# Reshaping a nanobody's interface with a bacterial acyltransferase

The starting design is a nanobody that lies across two helices of a bacterial acyltransferase, touching it with all three CDR loops and one face of its framework. Every structure and binding effect described here is a computed prediction, and nothing has been measured.

Target sequence: MVTDPYPPLSPSLPTWGNAVTRFVGRLILGLGGFRWVGPMPDLKKFVLIGAPHTSNWDFVYGMALLMALGVRVNWIGKHTIFRPPFGGFMRWLGGVPVDRSRTDGLVAQVCEAMEKADKMIIGLAPEGTRKPVDRWKSGFYRIAVGAGVPIMVGMIDFGRKELRVDSVFEPTGDAEADMAAIRARYKGVKGKHPRNFVD

Starting nanobody: DVQLQESGGGLVQAGGSLRLSCAASGSVDSFDMMGWWRQAPGKEREFVARINKGGDTYLADSVKGRFTISIDSAENTLALQMNRLKPEDTAVYYCFAVKKVSYWGQGTQVTVSS

Folding the sequences together gives this model.
Amino acid sequence: MVTDPYPPLSPSLPTWGNAVTRFVGRLILGLGGFRWVGPMPDLKKFVLIGAPHTSNWDFVYGMALLMALGVRVNWIGKHTIFRPPFGGFMRWLGGVPVDRSRTDGLVAQVCEAMEKADKMIIGLAPEGTRKPVDRWKSGFYRIAVGAGVPIMVGMIDFGRKELRVDSVFEPTGDAEADMAAIRARYKGVKGKHPRNFVD
Amino acid sequence: DVQLQESGGGLVQAGGSLRLSCAASGSVDSFDMMGWWRQAPGKEREFVARINKGGDTYLADSVKGRFTISIDSAENTLALQMNRLKPEDTAVYYCFAVKKVSYWGQGTQVTVSS
Repeated sequence: MVTDPYPPLSPSLPTWGNAVTRFVGRLILGLGGFRWVGPMPDLKKFVLIGAPHTSNWDFVYGMALLMALGVRVNWIGKHTIFRPPFGGFMRWLGGVPVDRSRTDGLVAQVCEAMEKADKMIIGLAPEGTRKPVDRWKSGFYRIAVGAGVPIMVGMIDFGRKELRVDSVFEPTGDAEADMAAIRARYKGVKGKHPRNFVD
Repeated sequence: DVQLQESGGGLVQAGGSLRLSCAASGSVDSFDMMGWWRQAPGKEREFVARINKGGDTYLADSVKGRFTISIDSAENTLALQMNRLKPEDTAVYYCFAVKKVSYWGQGTQVTVSS
């Protein structure tokens, strides 16, 4: 059926959730007036970035999309919250433990986790904060380089009311140029308006 | 301001071997990881191998069993030993290192003739 606004994911993609979580995600997007402009890339492993991150509403609609699609996106947490008895629950939610006492650092630990998994998407905010910043943090880029995976450039466009895949980016061997090229793809993408004009 | 410089590229017959080196302006032991990507003509850059600070290595499936990655702390270099080379291994090989940011070398050409 080509009428499904949330078509099934490629078999390559990691999945998560159930009928309830998909329904909740689709309800939130419908109430917000957002449509999904896919598809998700046919890839087992990549770094997912989603911007702009100008408000909590970017996070709400981004998460609603992941729920609506039933795609598993992993997040990074301090290893201590993964101790029994809550460890299994935190991993079920997509948590990836990081041990700050290790000498090889955060990026190496995430890359190791991606290597061990059959399928894994690591979700990161390129800004590192919700504030406007002059430069992006390079964590997502360093993970992509170290793990040997591409970067999916995702967009939350309040002006067009779209959640879309802009591109799948491969590192080119110039970190500053690559970061600038990725950042440039977000020019003209609008964040949340102070109020809805159609209400 | 970390500089990486590759060396050891060249022309080799299929089945032959090459050893690539990557010299760093800082200590090779200070990075969280180092490794190699490669780019064949007309193609996107692809991952080849990584070595973590603790010595663990990870290689792309296409090169497993043929390539070995190592760090030589005494020479302050990263090495990639490439054995049983195939024409499809022909590419520019780029060294990378990761700490607070990612660093890339300028690349060294490897050409494998059939």

Numbering is sequential along each chain, without an antibody numbering scheme. Binder Met33, in CDR1, rests on target Val107, Ala108 and Cys111 in one helix and Gly146 in the other. In CDR2, Arg50 hydrogen-bonds to the backbone of target Gly146, and Tyr58 lies against target Glu115. CDR3 runs along target Tyr141 and Arg142, while binder Trp37, Phe96 and Trp104 gather around target Val145.

Each trial makes substitutions in the working design, the best nanobody so far, and is compared with it.

## CDR3 beside target Arg142

Trial 1 pairs Lys100Ser with Val101Ser, and predicted binding is improved. Binder Lys100 used its backbone to hydrogen-bond with target Ser138 and Arg142, whereas both serines only graze them, as Val101 did. The contacts do not explain the gain, though removing a positive charge near an arginine may help. Both serines enter the working design.

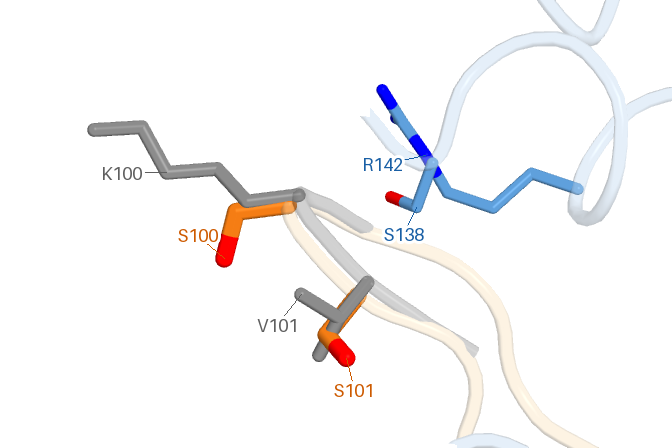
Lys100Ser and Val101Ser beside target Ser138 and Arg142, with old side chains in gray, new ones in orange and target residues in blue. Each close-up shows one of several predicted models, with close polar atoms joined by dashes; the description keeps to bonds found in a majority of the models.

Trial 2 evaluates Val98Ile with Lys99Asp, and the computed call is favorable. The longer Ile98 keeps valine's contact with target Arg142 and also reaches target Val145. Asp99 retains the backbone hydrogen bond to that arginine while replacing a like charge with an opposite one. Either substitution could be responsible, and both are carried forward.

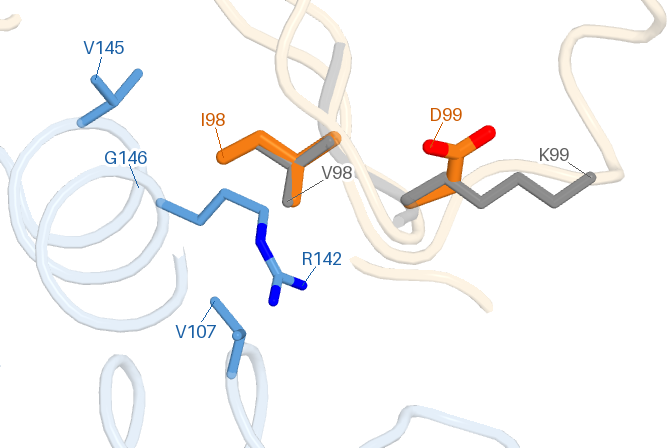
Val98Ile and Lys99Asp near target Arg142 and Val145.

In trial 3, modelling places Asp32Arg with Ser101Lys far below the working design. Binder Asp32 only brushed target Asp104, and Ser101 likewise target Arg142, yet the variant has no reliable pose. With so little contact to lose, the added bulk or positive charge is a plausible cause.

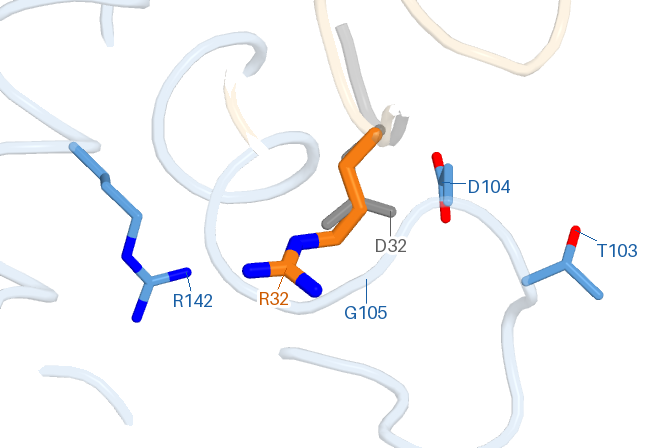
Asp32Arg, overlaid on the earlier pose, near target Asp104 and Gly105.

## CDR1, CDR2 and the patch around target Gly146

Trial 4 combines Arg50Leu and Ser100Arg, and predicted binding is severely impaired. The model cannot place the nanobody with confidence. Leucine's side chain cannot supply the hydrogen bond that Arg50 made to target Gly146, and Arg100 returns a positive charge to a position beside target Arg142. Either might be costly.

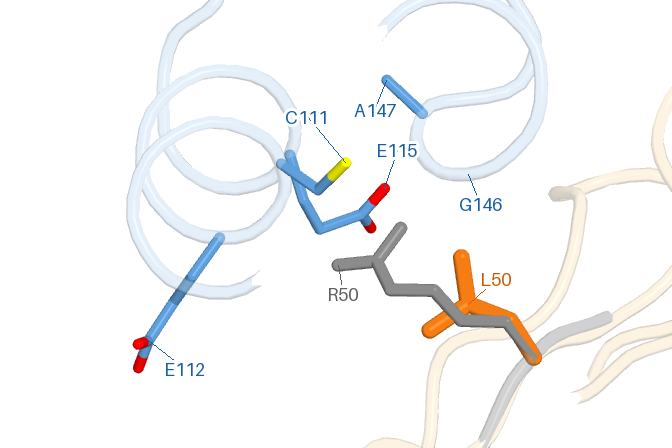
Arg50Leu, overlaid on the earlier pose, near target Cys111 and Gly146.

For trial 5, with Tyr58Asn, Phe96Leu and Ser102Tyr, the prediction is strongly unfavorable. No dependable pose emerges. The substitutions remove aromatic rings from against target Glu115 and from the nonpolar patch at target Val145 and Gly146, and add one where serine met target Tyr141. Their effects cannot be separated.

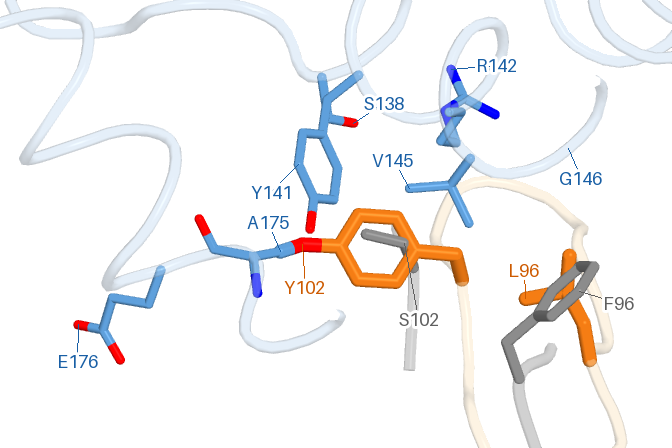
Ser102Tyr and Phe96Leu near target Tyr141, Val145 and Gly146.

Trial 6, Met33Ser with Ser100Asn, is predicted to fall well below the working design. Methionine spanned target Val107, Ala108, Cys111 and Gly146, but the short, polar serine holds no lasting contact. Asn100 remains peripheral. Binder Phe47 picks up target Ala147 and Ile98 reaches target Val107, yet these gains apparently cannot replace the nonpolar packing lost at position 33.

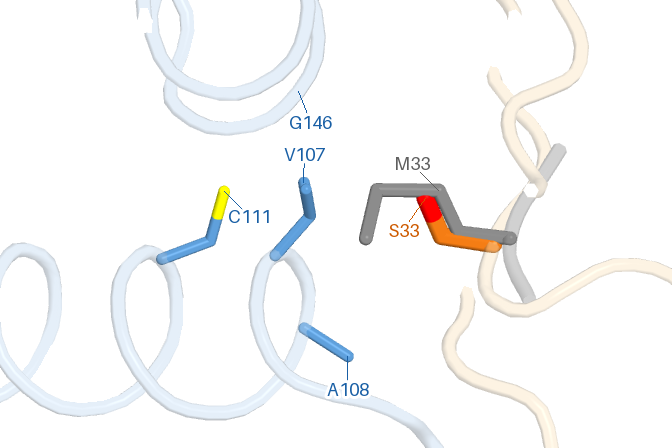
Met33Ser opposite target Val107, Ala108, Cys111 and Gly146.

## The surface around target Val145 and its edges

Under Tyr58Asn, Phe96Leu and Ile98Phe in trial 7, computed binding is greatly impaired. The nanobody adopts a different pose. Leu96 meets target Gly173 instead of Val145 and Gly146, and Asn58 leaves target Glu115 to graze Glu170. Phe98 spreads over target Tyr141, Arg142, Val145, Gly173 and Ala175, but this wider footprint belongs to a rearranged, less favored complex.

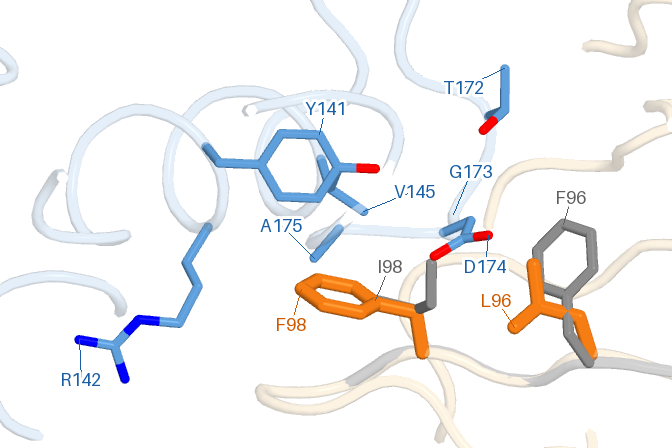
Ile98Phe and Phe96Leu near target Tyr141, Val145 and Gly173, with the old binder overlaid on the new pose.

Trial 8 evaluates Arg50Ser, Asp99Ser and Ser102Lys, and the computed call is strongly unfavorable. The pose is uncertain, so any explanation rests on the old contacts. Ser50 is probably too short to reach target Gly146, while removing Asp99 and adding Lys102 makes CDR3 more positive near target Arg142.

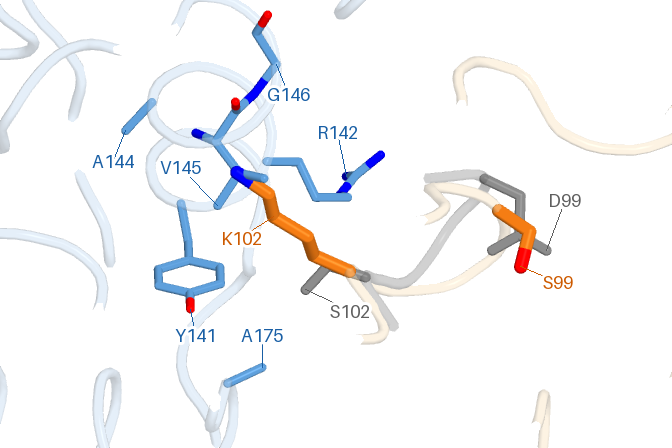
Ser102Lys and Asp99Ser, overlaid on the earlier pose, near target Tyr141 and Arg142.

Modelling puts trial 9, Tyr58Lys with Phe96Gln, far beneath the working design. No trustworthy pose is found. Lysine might seem a natural partner for target Glu115, but it arrives with a polar glutamine in place of the ring covering target Val145 and Gly146. Losing that cover could outweigh any attraction.

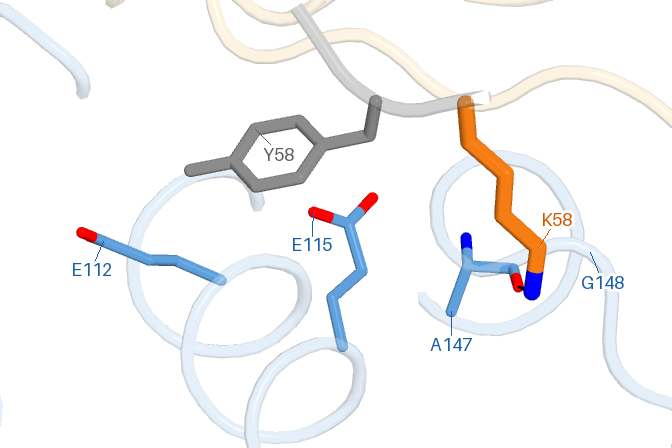
Tyr58Lys near target Glu112 and Glu115.

In trial 10, Asp32Glu with Ile98Val, predicted binding is roughly preserved. Where aspartate hardly touched the target, the longer Glu32 lies against target Gly105, Val107 and Ala108 and hydrogen-bonds to the backbone from Leu106 to Ala108. Val98 keeps target Arg142 but loses Val145. The effects may cancel, or both may be small. The working design is unchanged.

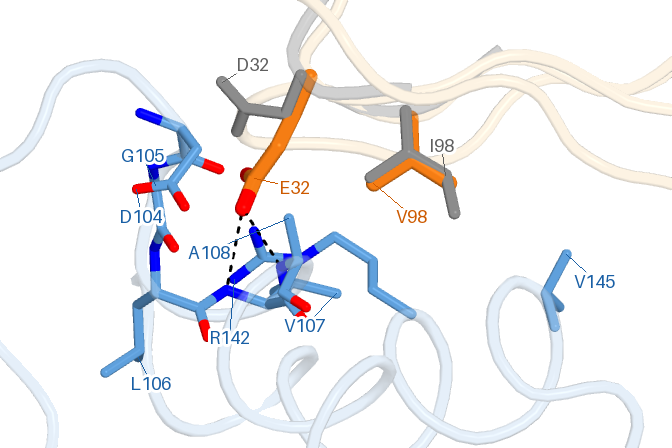
Asp32Glu and Ile98Val near target Gly105 to Ala108, Arg142 and Val145.

For trial 11, Phe96Ala with Ser102Arg, the prediction is heavily unfavorable. The nanobody has no well-defined placement. Alanine would leave a gap over target Val145 and Gly146, and arginine brings a long, charged side chain to where serine met target Tyr141, next to Arg142.

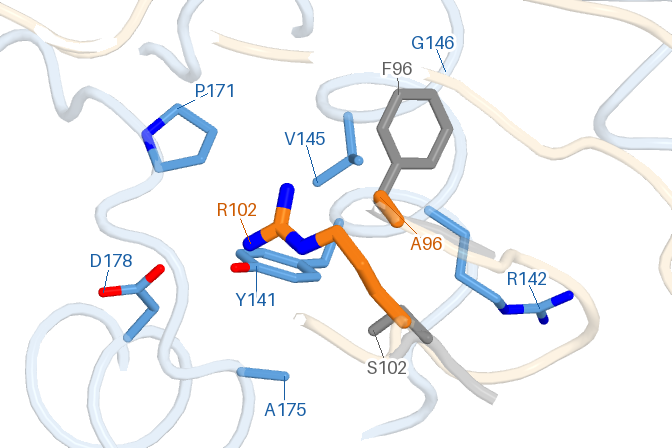
Ser102Arg and Phe96Ala, overlaid on the earlier pose, near target Tyr141, Arg142 and Val145.

Trial 12, Asn52Val with Ile98Gln, ranks far below the working design in the predictions. Again the pose is unreliable. Binder Asn52 had no steady contact to lose, whereas Ile98 lay against target Arg142 and Val145. A polar amide may suit that spot poorly, although valine could also disturb the shape of CDR2.

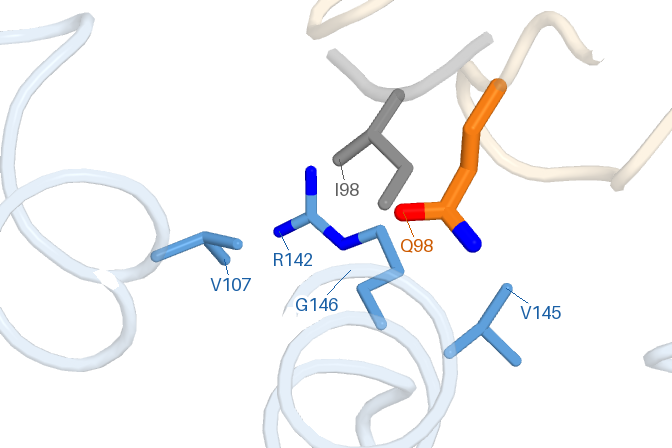
Ile98Gln near target Val107, Arg142 and Val145.

## CDR2 and CDR3 across both helices

With Arg50Phe, Ser100Val and Ser102Thr in trial 13, predicted binding is badly impaired. The model settles on no convincing pose. Phenylalanine offers bulk but cannot donate Arg50's hydrogen bond to target Gly146. Valine and threonine also add branching close to the CDR3 backbone, near target Arg142 and Tyr141, so the cause remains open.

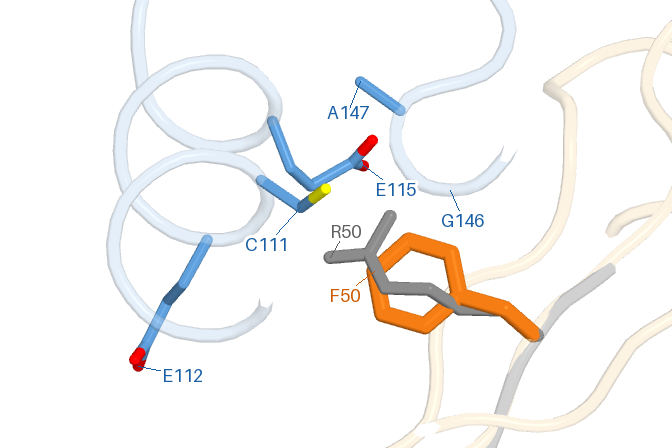
Arg50Phe, overlaid on the earlier pose, near target Cys111, Glu115 and Gly146.

Trial 14 evaluates Met33Ile, Tyr58Asp and Ser102Leu, and the computed call is favorable. Ile33 keeps methionine's contacts with target Val107, Ala108 and Cys111, though not Gly146. Leu102 extends beyond target Tyr141 to Arg142 and Val145, a plausible source of the gain. Asp58 still touches target Glu115 despite their like charges, so it may merely be tolerated.

The neighbors adjust too. Binder Asn52 gains a hydrogen bond to the backbone of target Ala108, Phe47 meets target Ala147, and Asp56 meets target Glu112. Binder Arg50 lets go of target Gly146, and Ile98 of target Val145. All three substitutions join the working design.

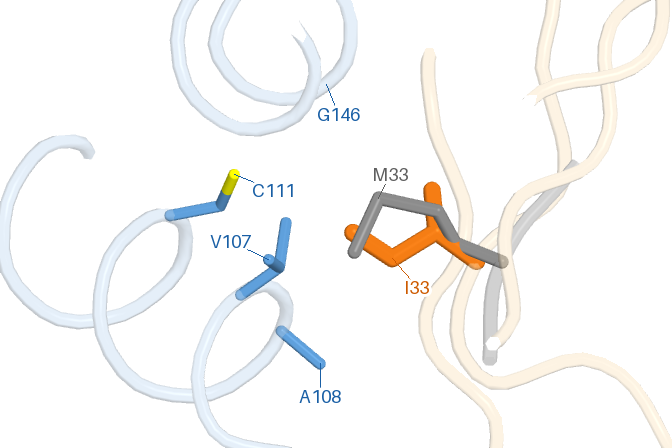
Met33Ile against target Val107, Ala108 and Cys111.

Modelling places trial 15, Asp56Ser, Thr57Ser and Ile98Val, about level with the working design. Ser56 removes a negative charge near target Glu112 and Glu115 but gives up close packing, and position 57 stays marginal. Val98 touches target Val107 as well as Arg142. Binder Arg50 regains target Gly146 and Lys53 bonds to target Thr103, while Ile33 loses target Val107 and Cys111, and Trp37 loses target Gly148. These exchanges may balance, and the substitutions are not kept.

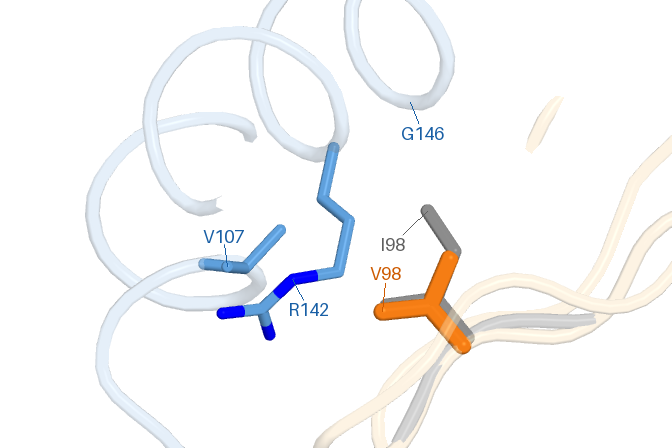
Ile98Val near target Val107 and Arg142.

Under Asn52Arg, Ile98Leu and Ser100Met in trial 16, predicted binding is sharply impaired. Arg52 keeps the bond to target Ala108, lies against target Glu112 and forms a salt bridge with target Glu115, as binder Arg50 now does too. Leu98 adds target Val107, and the backbone of Met100 bonds to target Arg142. Binder Ile33, Phe47 and Asp56 lose contact with target Val107, Ala147 and Glu112, respectively. These changes do not readily explain so large a drop, a reminder that salt bridges alone do not guarantee a better design.

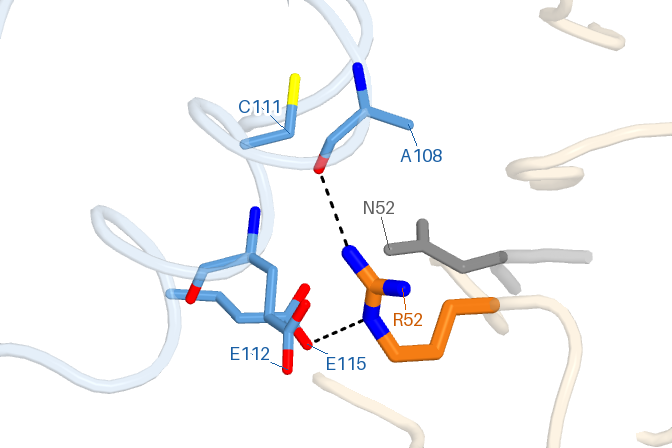
Asn52Arg near target Ala108, Glu112 and Glu115.

## The whole interface

The best design overall comes from trial 14 and carries Met33Ile, Tyr58Asp, Val98Ile, Lys99Asp, Lys100Ser, Val101Ser and Ser102Leu. Its predicted binding is far better than the starting design's, and its interface is modelled with confidence.

Final nanobody: DVQLQESGGGLVQAGGSLRLSCAASGSVDSFDIMGWWRQAPGKEREFVARINKGGDTDLADSVKGRFTISIDSAENTLALQMNRLKPEDTAVYYCFAIDSSLYWGQGTQVTVSS

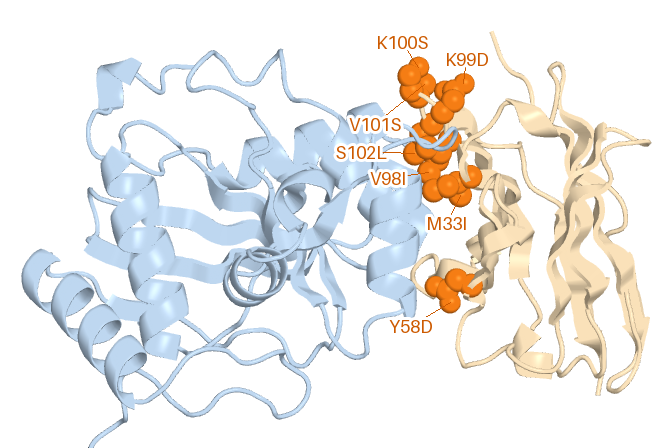
The final complex, with the target in pale blue, the binder in pale orange and the substituted side chains as orange spheres.

The predictions favor nonpolar cover on both target helices. Binder Trp37, Phe96, Trp104 and Leu102 surround target Val145, and Ile33 covers target Val107, Ala108 and Cys111. Position 98 accepts isoleucine or valine against target Arg142. Polar groups secure the edges: in the final model, binder Asp32, Arg45, Arg50 and Asn52 hydrogen-bond to the backbone of target Gly105, Thr172, Cys111 and Ala108, respectively.

Beside target Arg142, the favored CDR3 has aspartate at 99 and small serines at 100 and 101. Opposite target Glu112 and Glu115, charge is a poor guide, since the best design keeps aspartates at 56 and 58.

Because substitutions always came in groups, the cautions are inferences. The predictions argue against replacing Phe96 or Arg50, putting a small polar residue at 33, or adding lysine or arginine at 100 to 102.